Engineer: The target is the sugar binding domain-containing protein of glycosyl hydrolase family 2, from Planctomycetota, possibly just one domain of it. Its sequence is: MDRHRIYLRQPWIVSESREGKILQRRFHTPSGLTDRSRVWLILESVPAPADVQLNGRMISLEENRPNGGDQSVYRADITDLLDTSSNLVIIRFHFREASSQFGSVRKGSEELPGVGGKVYLEIWET

The starting binder has 64 residues: QYVEATLLSSERLGDYLYLYFRLPDGKNVDVIIELDENGNVLDYYAQDEDDKEYKPYDYKIIEQ

Folding the sequences together gives this model.
Amino acid sequence: MDRHRIYLRQPWIVSESREGKILQRRFHTPSGLTDRSRVWLILESVPAPADVQLNGRMISLEENRPNGGDQSVYRADITDLLDTSSNLVIIRFHFREASSQFGSVRKGSEELPGVGGKVYLEIWET
Amino acid sequence: QYVEATLLSSERLGDYLYLYFRLPDGKNVDVIIELDENGNVLDYYAQDEDDKEYKPYDYKIIEQ
Repeated sequence: MDRHRIYLRQPWIVSESREGKILQRRFHTPSGLTDRSRVWLILESVPAPADVQLNGRMISLEENRPNGGDQSVYRADITDLLDTSSNLVIIRFHFREASSQFGSVRKGSEELPGVGGKVYLEIWET
Repeated sequence: QYVEATLLSSERLGDYLYLYFRLPDGKNVDVIIELDENGNVLDYYAQDEDDKEYKPYDYKIIEQ
């Protein structure tokens, strides 16, 4: 089973509101998708997200903890939610004292700015 | 030699302009341009689907 990852690397737009810390990014619908393809949005090593939106729709994340470890992985099958071209993902984290030491700000970094952790697409072919 | 790329679409988000290109082999390259308040380019970042970083001089853009 082949899996392909496309990291949603910096830059991300970071903002804060009374409702939490908000990260936004556009990404291109992956090329070469077929009717056998599934696309998963994966948030790895991030704080528990308050919500995630894709293209204006709230999406539900599955939380997994491999072998009962401390690291959580949040994922959703977004295949049927993808736009034909450009997508907008919006992740809101609870307004907690996120350390300014987490998540360096650097274009091309796979680390979320100010939050830490990674966001990527994982493409499965069945 | 030049790598030709076709511009498929563009989108703005805040201070960033996203340009979506298609390479001859059918793979995508995304270019993300940071703009100042006057629309001048401050910086850019480009990435293909194999996590390879591209610079503007690494390809030739073709408008279809």

What is the site like?

Analyst: The binder's four-stranded sheet and a loop meet target strands and loops, mainly around H4 to I13, Q24 to S31, S86 and K107. All structures and binding outcomes here come from computation, not measurement. Each variant is compared with the baseline, the best design so far.

Engineer: Binder Y45 rests against target R9, K107 and G108. Does the Y45W variant show enhanced predicted affinity?

Analyst: No, diminished. Tryptophan touches target P11 and K107 but leaves R9 and G108. Binder D51 also comes near target E110, and those like charges may repel.

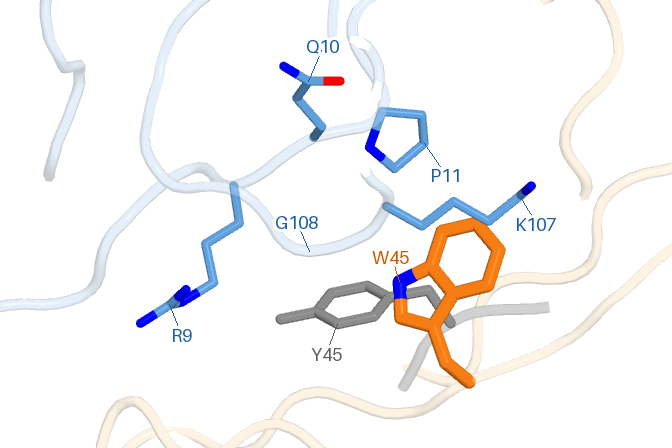
Y45W near target R9, P11, K107 and G108, with the old side chain gray, the new one orange and target residues blue. These views use one predicted model apiece and draw its polar contacts as dashes; some don't hold up in repeat predictions, and the text doesn't count them.

Engineer: Binder Y18 lies on target R26, D43 forms a salt bridge with K107, and Q47 contacts R9 and the Y7 backbone. Would Y18W, D43E and Q47D together hurt binding?

Analyst: Yes, they're predicted to hurt badly. No reliable bound arrangement emerges, and no single mutation can be blamed.

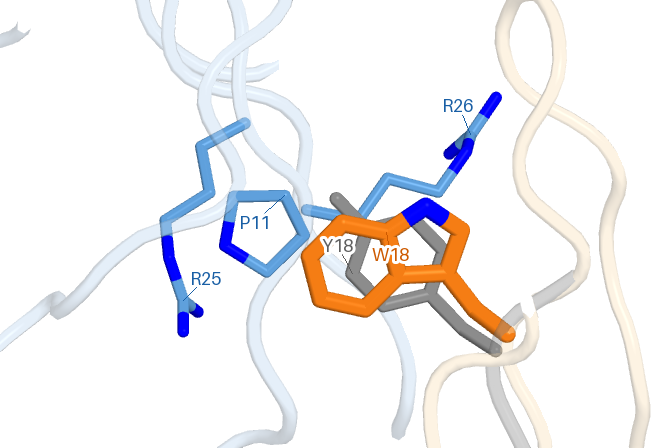
Y18W with target P11, R25 and R26.

Engineer: Weaker or stronger: the binder with only Y18K, replacing that ring on target R26?

Analyst: Much weaker, as modelled, with no convincing placement. Lysine removes an aromatic surface and brings positive charge toward an arginine; either could be costly.

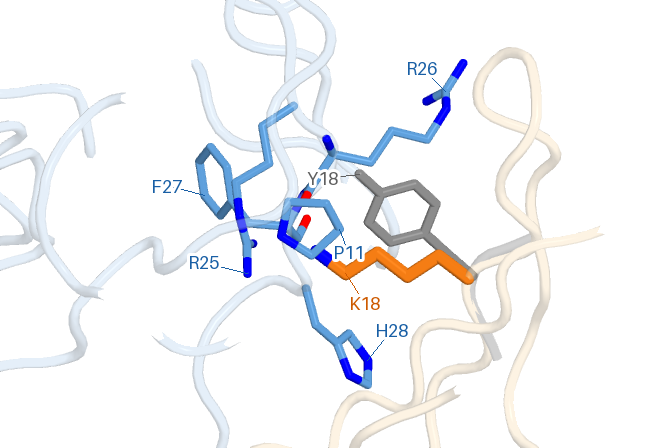
Y18K, overlaid on the baseline pose, with target R25, R26 and F27.

Engineer: Binder R12 grazes target R26, while L13 nestles among I13, Q24, R25, R26 and L88. Do R12I and L13D, plus Q47E at the contact with target Y7 and R9, make a better binder?

Analyst: No, a far worse one by prediction, and its position is uncertain. Putting aspartate into a partly greasy patch is a plausible cause, but it isn't isolated.

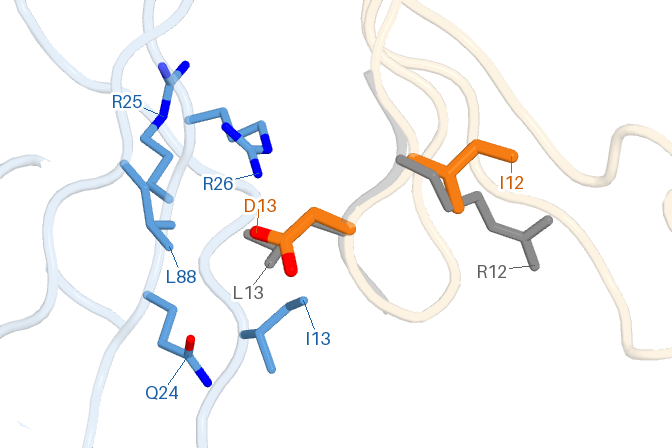
L13D and R12I, overlaid on the baseline pose, with target I13, R25, R26 and L88.

Engineer: Binder R22, K27 and Y44 only brush target H28, S31 and K107, respectively. Will the target be bound less tightly after R22V, K27L and Y44H?

Analyst: No, about equally tightly in the prediction. L27 still brushes target S31, and the other two make no lasting contact. These side chains seem peripheral. The baseline stays.

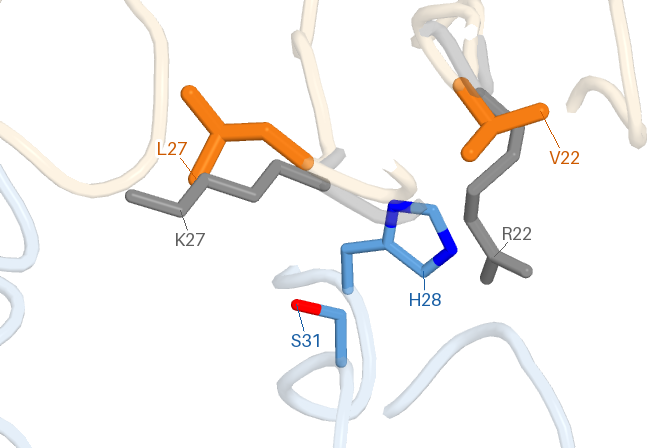
K27L and R22V with target H28 and S31.

Engineer: Should I expect R12K, Y18H and Q47E to leave binding intact, or change it? The originals meet target R26, Y7 and R9.

Analyst: Expect a large change for the worse, with no dependable docking. Histidine may be too small and polar for binder position 18, though the other mutations could contribute.

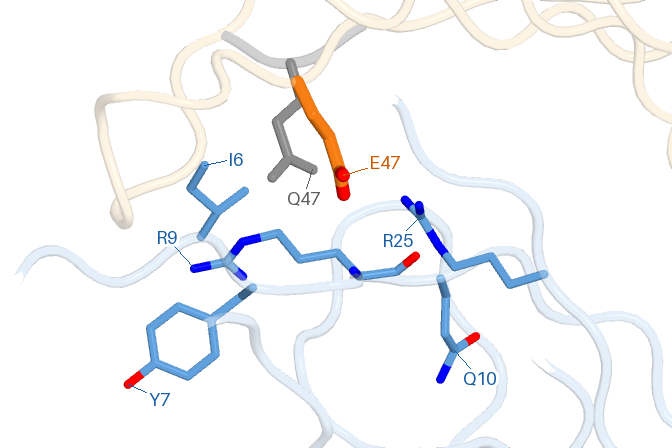
Q47E, overlaid on the baseline pose, with target Y7, R9 and Q10.

Engineer: Binder D30 hydrogen bonds to target H28. Is predicted affinity enhanced by D30I, with R12K beside target R26 and Y45H at the R9, K107 and G108 contact?

Analyst: No, greatly diminished, and the binder has no clear placement. Isoleucine can't make that side-chain hydrogen bond, but the three effects are inseparable.

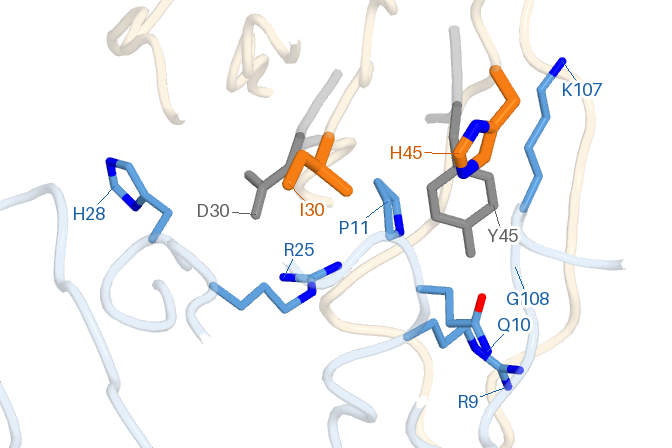
Y45H and D30I with target R9, H28, K107 and G108.

Engineer: Binder Y16 covers target P11 and I13. Would Y16E hurt?

Analyst: Yes, it's predicted to hurt severely, leaving no trustworthy pose. Proline and isoleucine offer nonpolar surfaces, which probably suit a ring much better than a carboxylate.

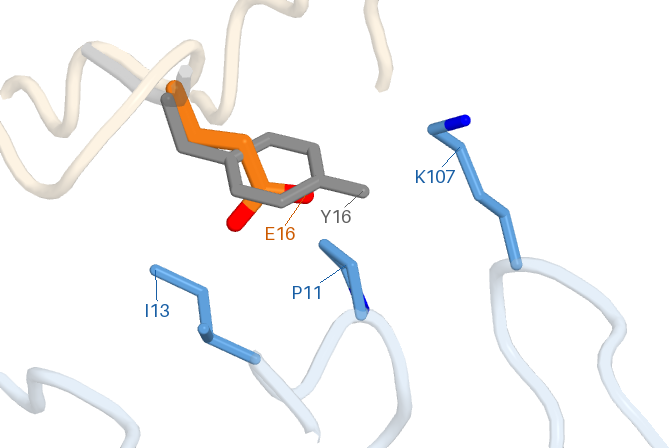
Y16E, overlaid on the baseline pose, with target P11 and I13.

Engineer: Weaker or stronger with D30T alone, at the hydrogen bond to target H28?

Analyst: Far weaker in the model, again without a settled arrangement. Threonine can hydrogen bond, so polarity seems insufficient. Negative charge or an unbranched shape may be what counts.

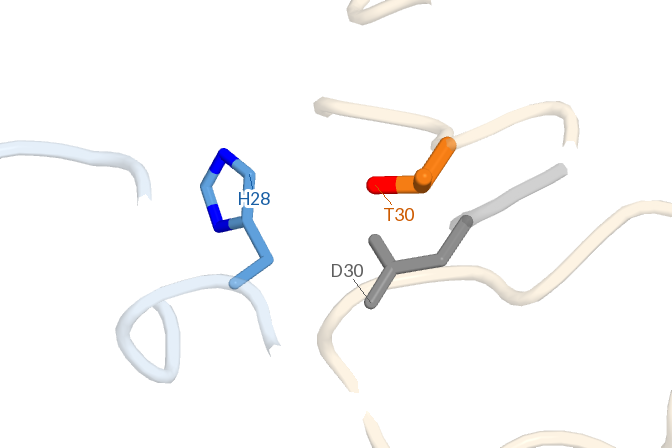
D30T with target H28.

Engineer: Binder E34 touches target K107 and forms a salt bridge with it. Does E34K make a better binder?

Analyst: Yes, the prediction says it does, and this becomes the baseline. K34 makes no steady target contact, but the binder's Y44 backbone now hydrogen bonds to K107, and Y45 reaches target P11. Perhaps releasing K107 lets the neighboring strand settle better.

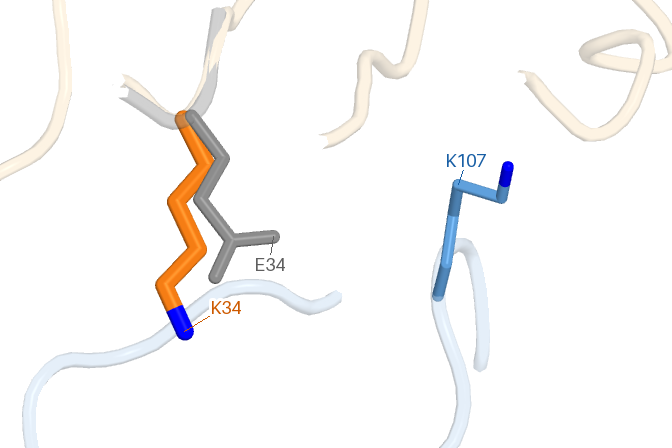
E34K with target K107.

Engineer: Binder S9 hydrogen bonds to target S85. Y18 lies on R26 and now bonds to its backbone, and Q47 still meets Y7 and R9. Will the target be bound less tightly after S9E, Y18F and Q47Y?

Analyst: Yes, less tightly, as computed. E9 keeps the bond to target S85, F18 lies on R25 and R26 without the backbone bond, and Y47 touches R9 while trading the Y7 backbone for that of Q10. These contacts don't clearly explain the loss.

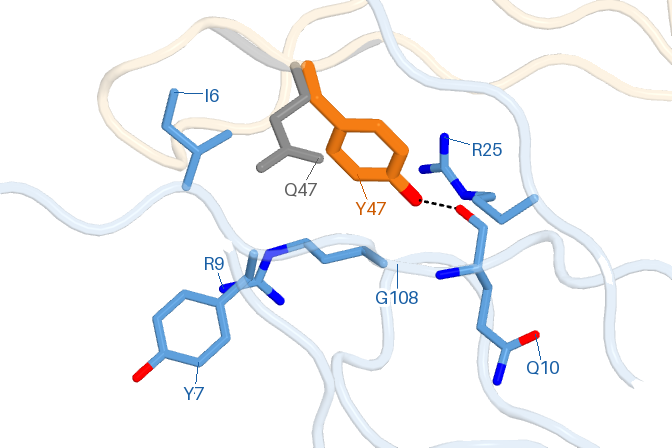
Q47Y with target Y7, R9 and Q10.

Engineer: What about S9E and Y18F, at target S85 and R26, with T6K, where the threonine has no regular contact? Binding intact, or changed?

Analyst: Changed for the worse, by prediction. K6 stays clear of the target, E9 and F18 behave as before, and binder Y45 loses target P11. Both variants share S9E and Y18F, so suspicion falls on that pair without separating them.

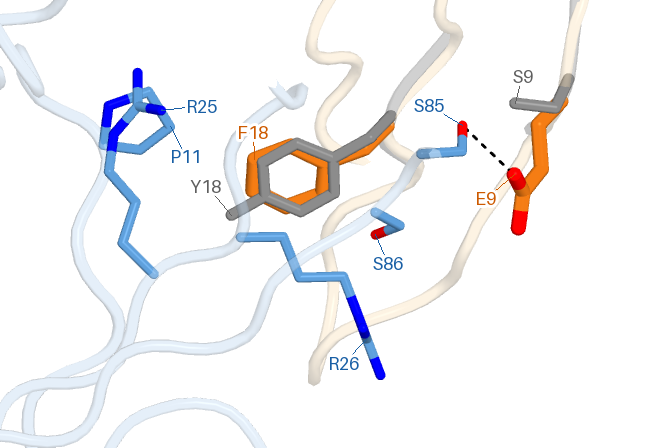
Y18F and S9E with target R25, R26 and S85.

Engineer: Binder N28 touches target H28 and hydrogen bonds to it and the T29 backbone. Y45 meets R9, P11, K107 and G108, and Q47 meets Y7 and R9. Do N28I, Y45W and Q47Y enhance predicted affinity?

Analyst: Yes, enhanced, and all three join the baseline. I28 leans on target H28, W45 on P11 and K107, and Y47 on R9 and G108, with a bond to the Q10 backbone. Binder D30 shifts to the H28 backbone, and R12 and Y18 lose their bonds to the R26 backbone. Y47 may cover the surface tryptophan vacates, which would fit Y45W failing alone, but no mutation earns individual credit.

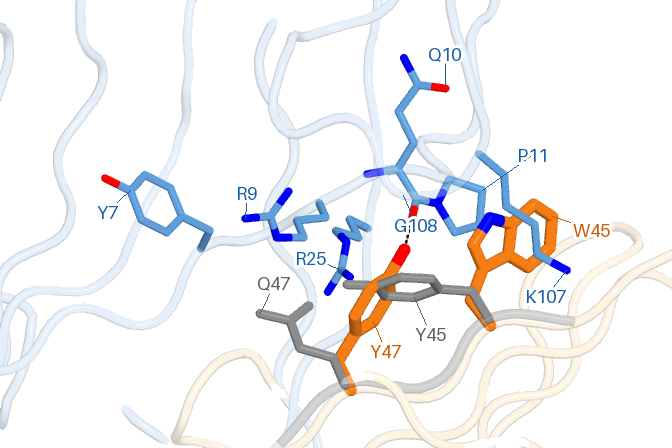
Y45W and Q47Y with target R9, Q10, P11, K107 and G108.

Engineer: Binder D43 still has its salt bridge to target K107. Would D43V hurt?

Analyst: Yes, it's predicted to hurt a great deal. Valine touches K107 but can't pair with its charge. With E34 gone, D43 is the lysine's remaining acidic partner, which may explain its importance.

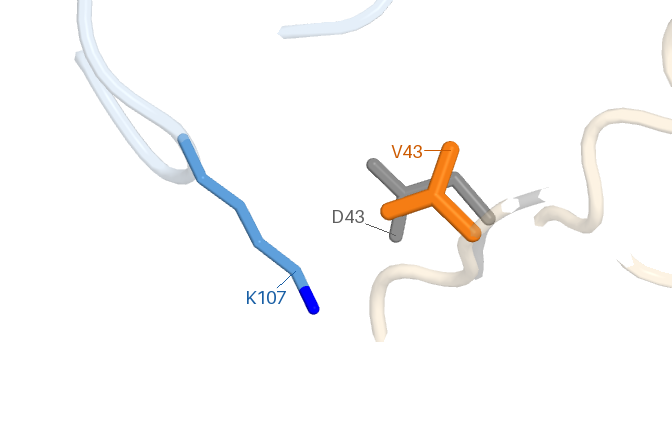
D43V with target K107.

Engineer: Binder Y18 rests on target R26, D30 bonds to the H28 backbone, and D51 forms a salt bridge with R9. Weaker or stronger with Y18F, D30E and D51N?

Analyst: Stronger, as modelled, so all three are kept. F18 spans target I13, R25 and R26, and the longer E30 forms a salt bridge with R25. N51 touches Y7, bonds to the R5 and Y7 backbones, and meets R9 through its own backbone. Binder Y20 swaps its bond to target S86 for the R26 and F27 backbones, and L8 reaches H28. The new polar contacts probably help, though Y18F, also present in two poorer variants, has no separate verdict.

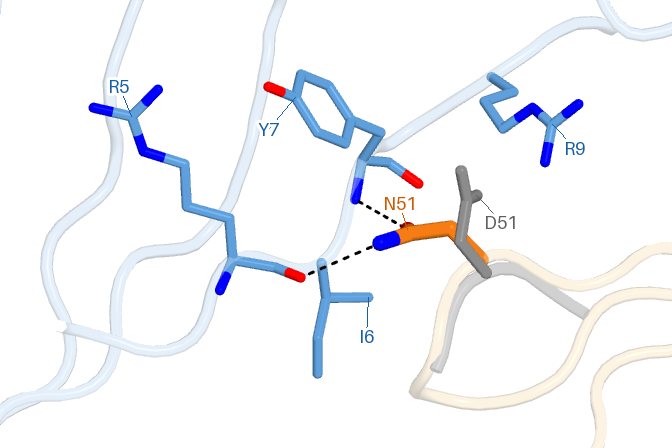
D51N with target R5, Y7 and R9.

Engineer: With binder L8 against target H28, does L8I make a better binder?

Analyst: No, it's predicted to be much the same. Isoleucine keeps that contact, so either nonpolar shape appears adequate. Leucine stays.

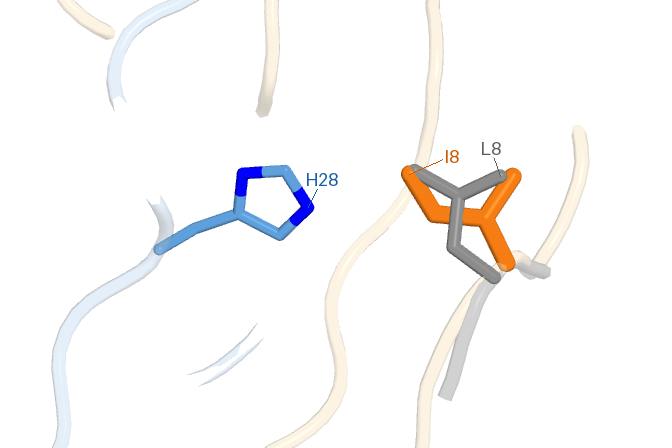
L8I with target H28.

Engineer: Binder I28 touches target H28, W45 meets Q10, P11 and K107, and E53 lies along R9 with a salt bridge. Will the target be bound less tightly after I28N, W45Y and E53D?

Analyst: Yes, less tightly in the prediction. N28 merely skims target S31, Y45 keeps tryptophan's partners, and D53 retains the salt bridge without the packing. Binder L8 loses target H28, and Y20 loses both backbone bonds. Loosening around H28 may contribute, but the mutations are confounded.

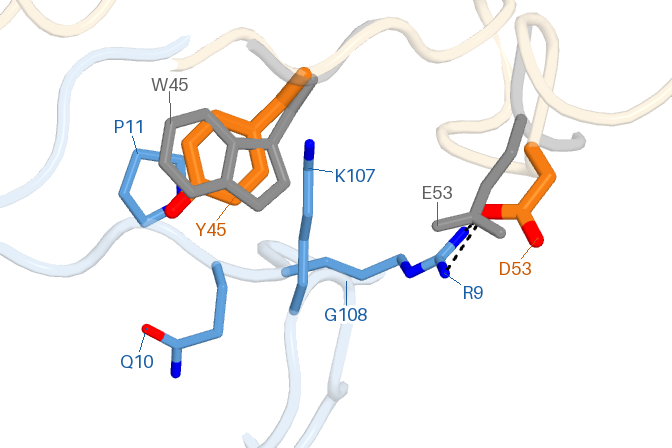
W45Y and E53D with target R9, Q10, P11 and K107.

Engineer: Which design comes out best overall?

Analyst: The one carrying Y18F, N28I, D30E, E34K, Y45W, Q47Y and D51N. It is predicted to bind far better than the start, with a confidently modelled interface. Its sequence is: QYVEATLLSSERLGDYLFLYFRLPDGKIVEVIIKLDENGNVLDYWAYDEDNKEYKPYDYKIIEQ

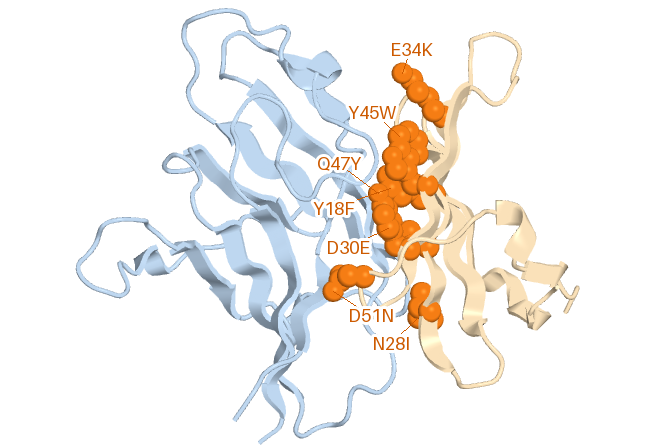
The final complex, with the target pale blue, the binder pale orange and side chains changed from the start as orange spheres.

Engineer: What does this target want from a binder?

Analyst: The predictions favor nonpolar cover for target P11, I13 and L88, supplied by binder L13, Y16 and F18, with L8 and I28 against target H28. They favor W45 and Y47 together along target R9 to P11 and K107 to G108, though that evidence comes from combinations.

Binder Y20 and N51 supply hydrogen bonds to the target backbone, as does the backbone of E49. Acids suit binder positions 30, 43 and 53, facing target R25, K107 and R9, yet lysine beats glutamate at 34, so not every salt bridge is worth keeping.

The predictions argue against glutamate at binder position 16, lysine at 18, threonine at 30 and valine at 43. Aspartate at 13, acids at 47 and glutamate at 9 are suspect too, but appear only alongside other mutations.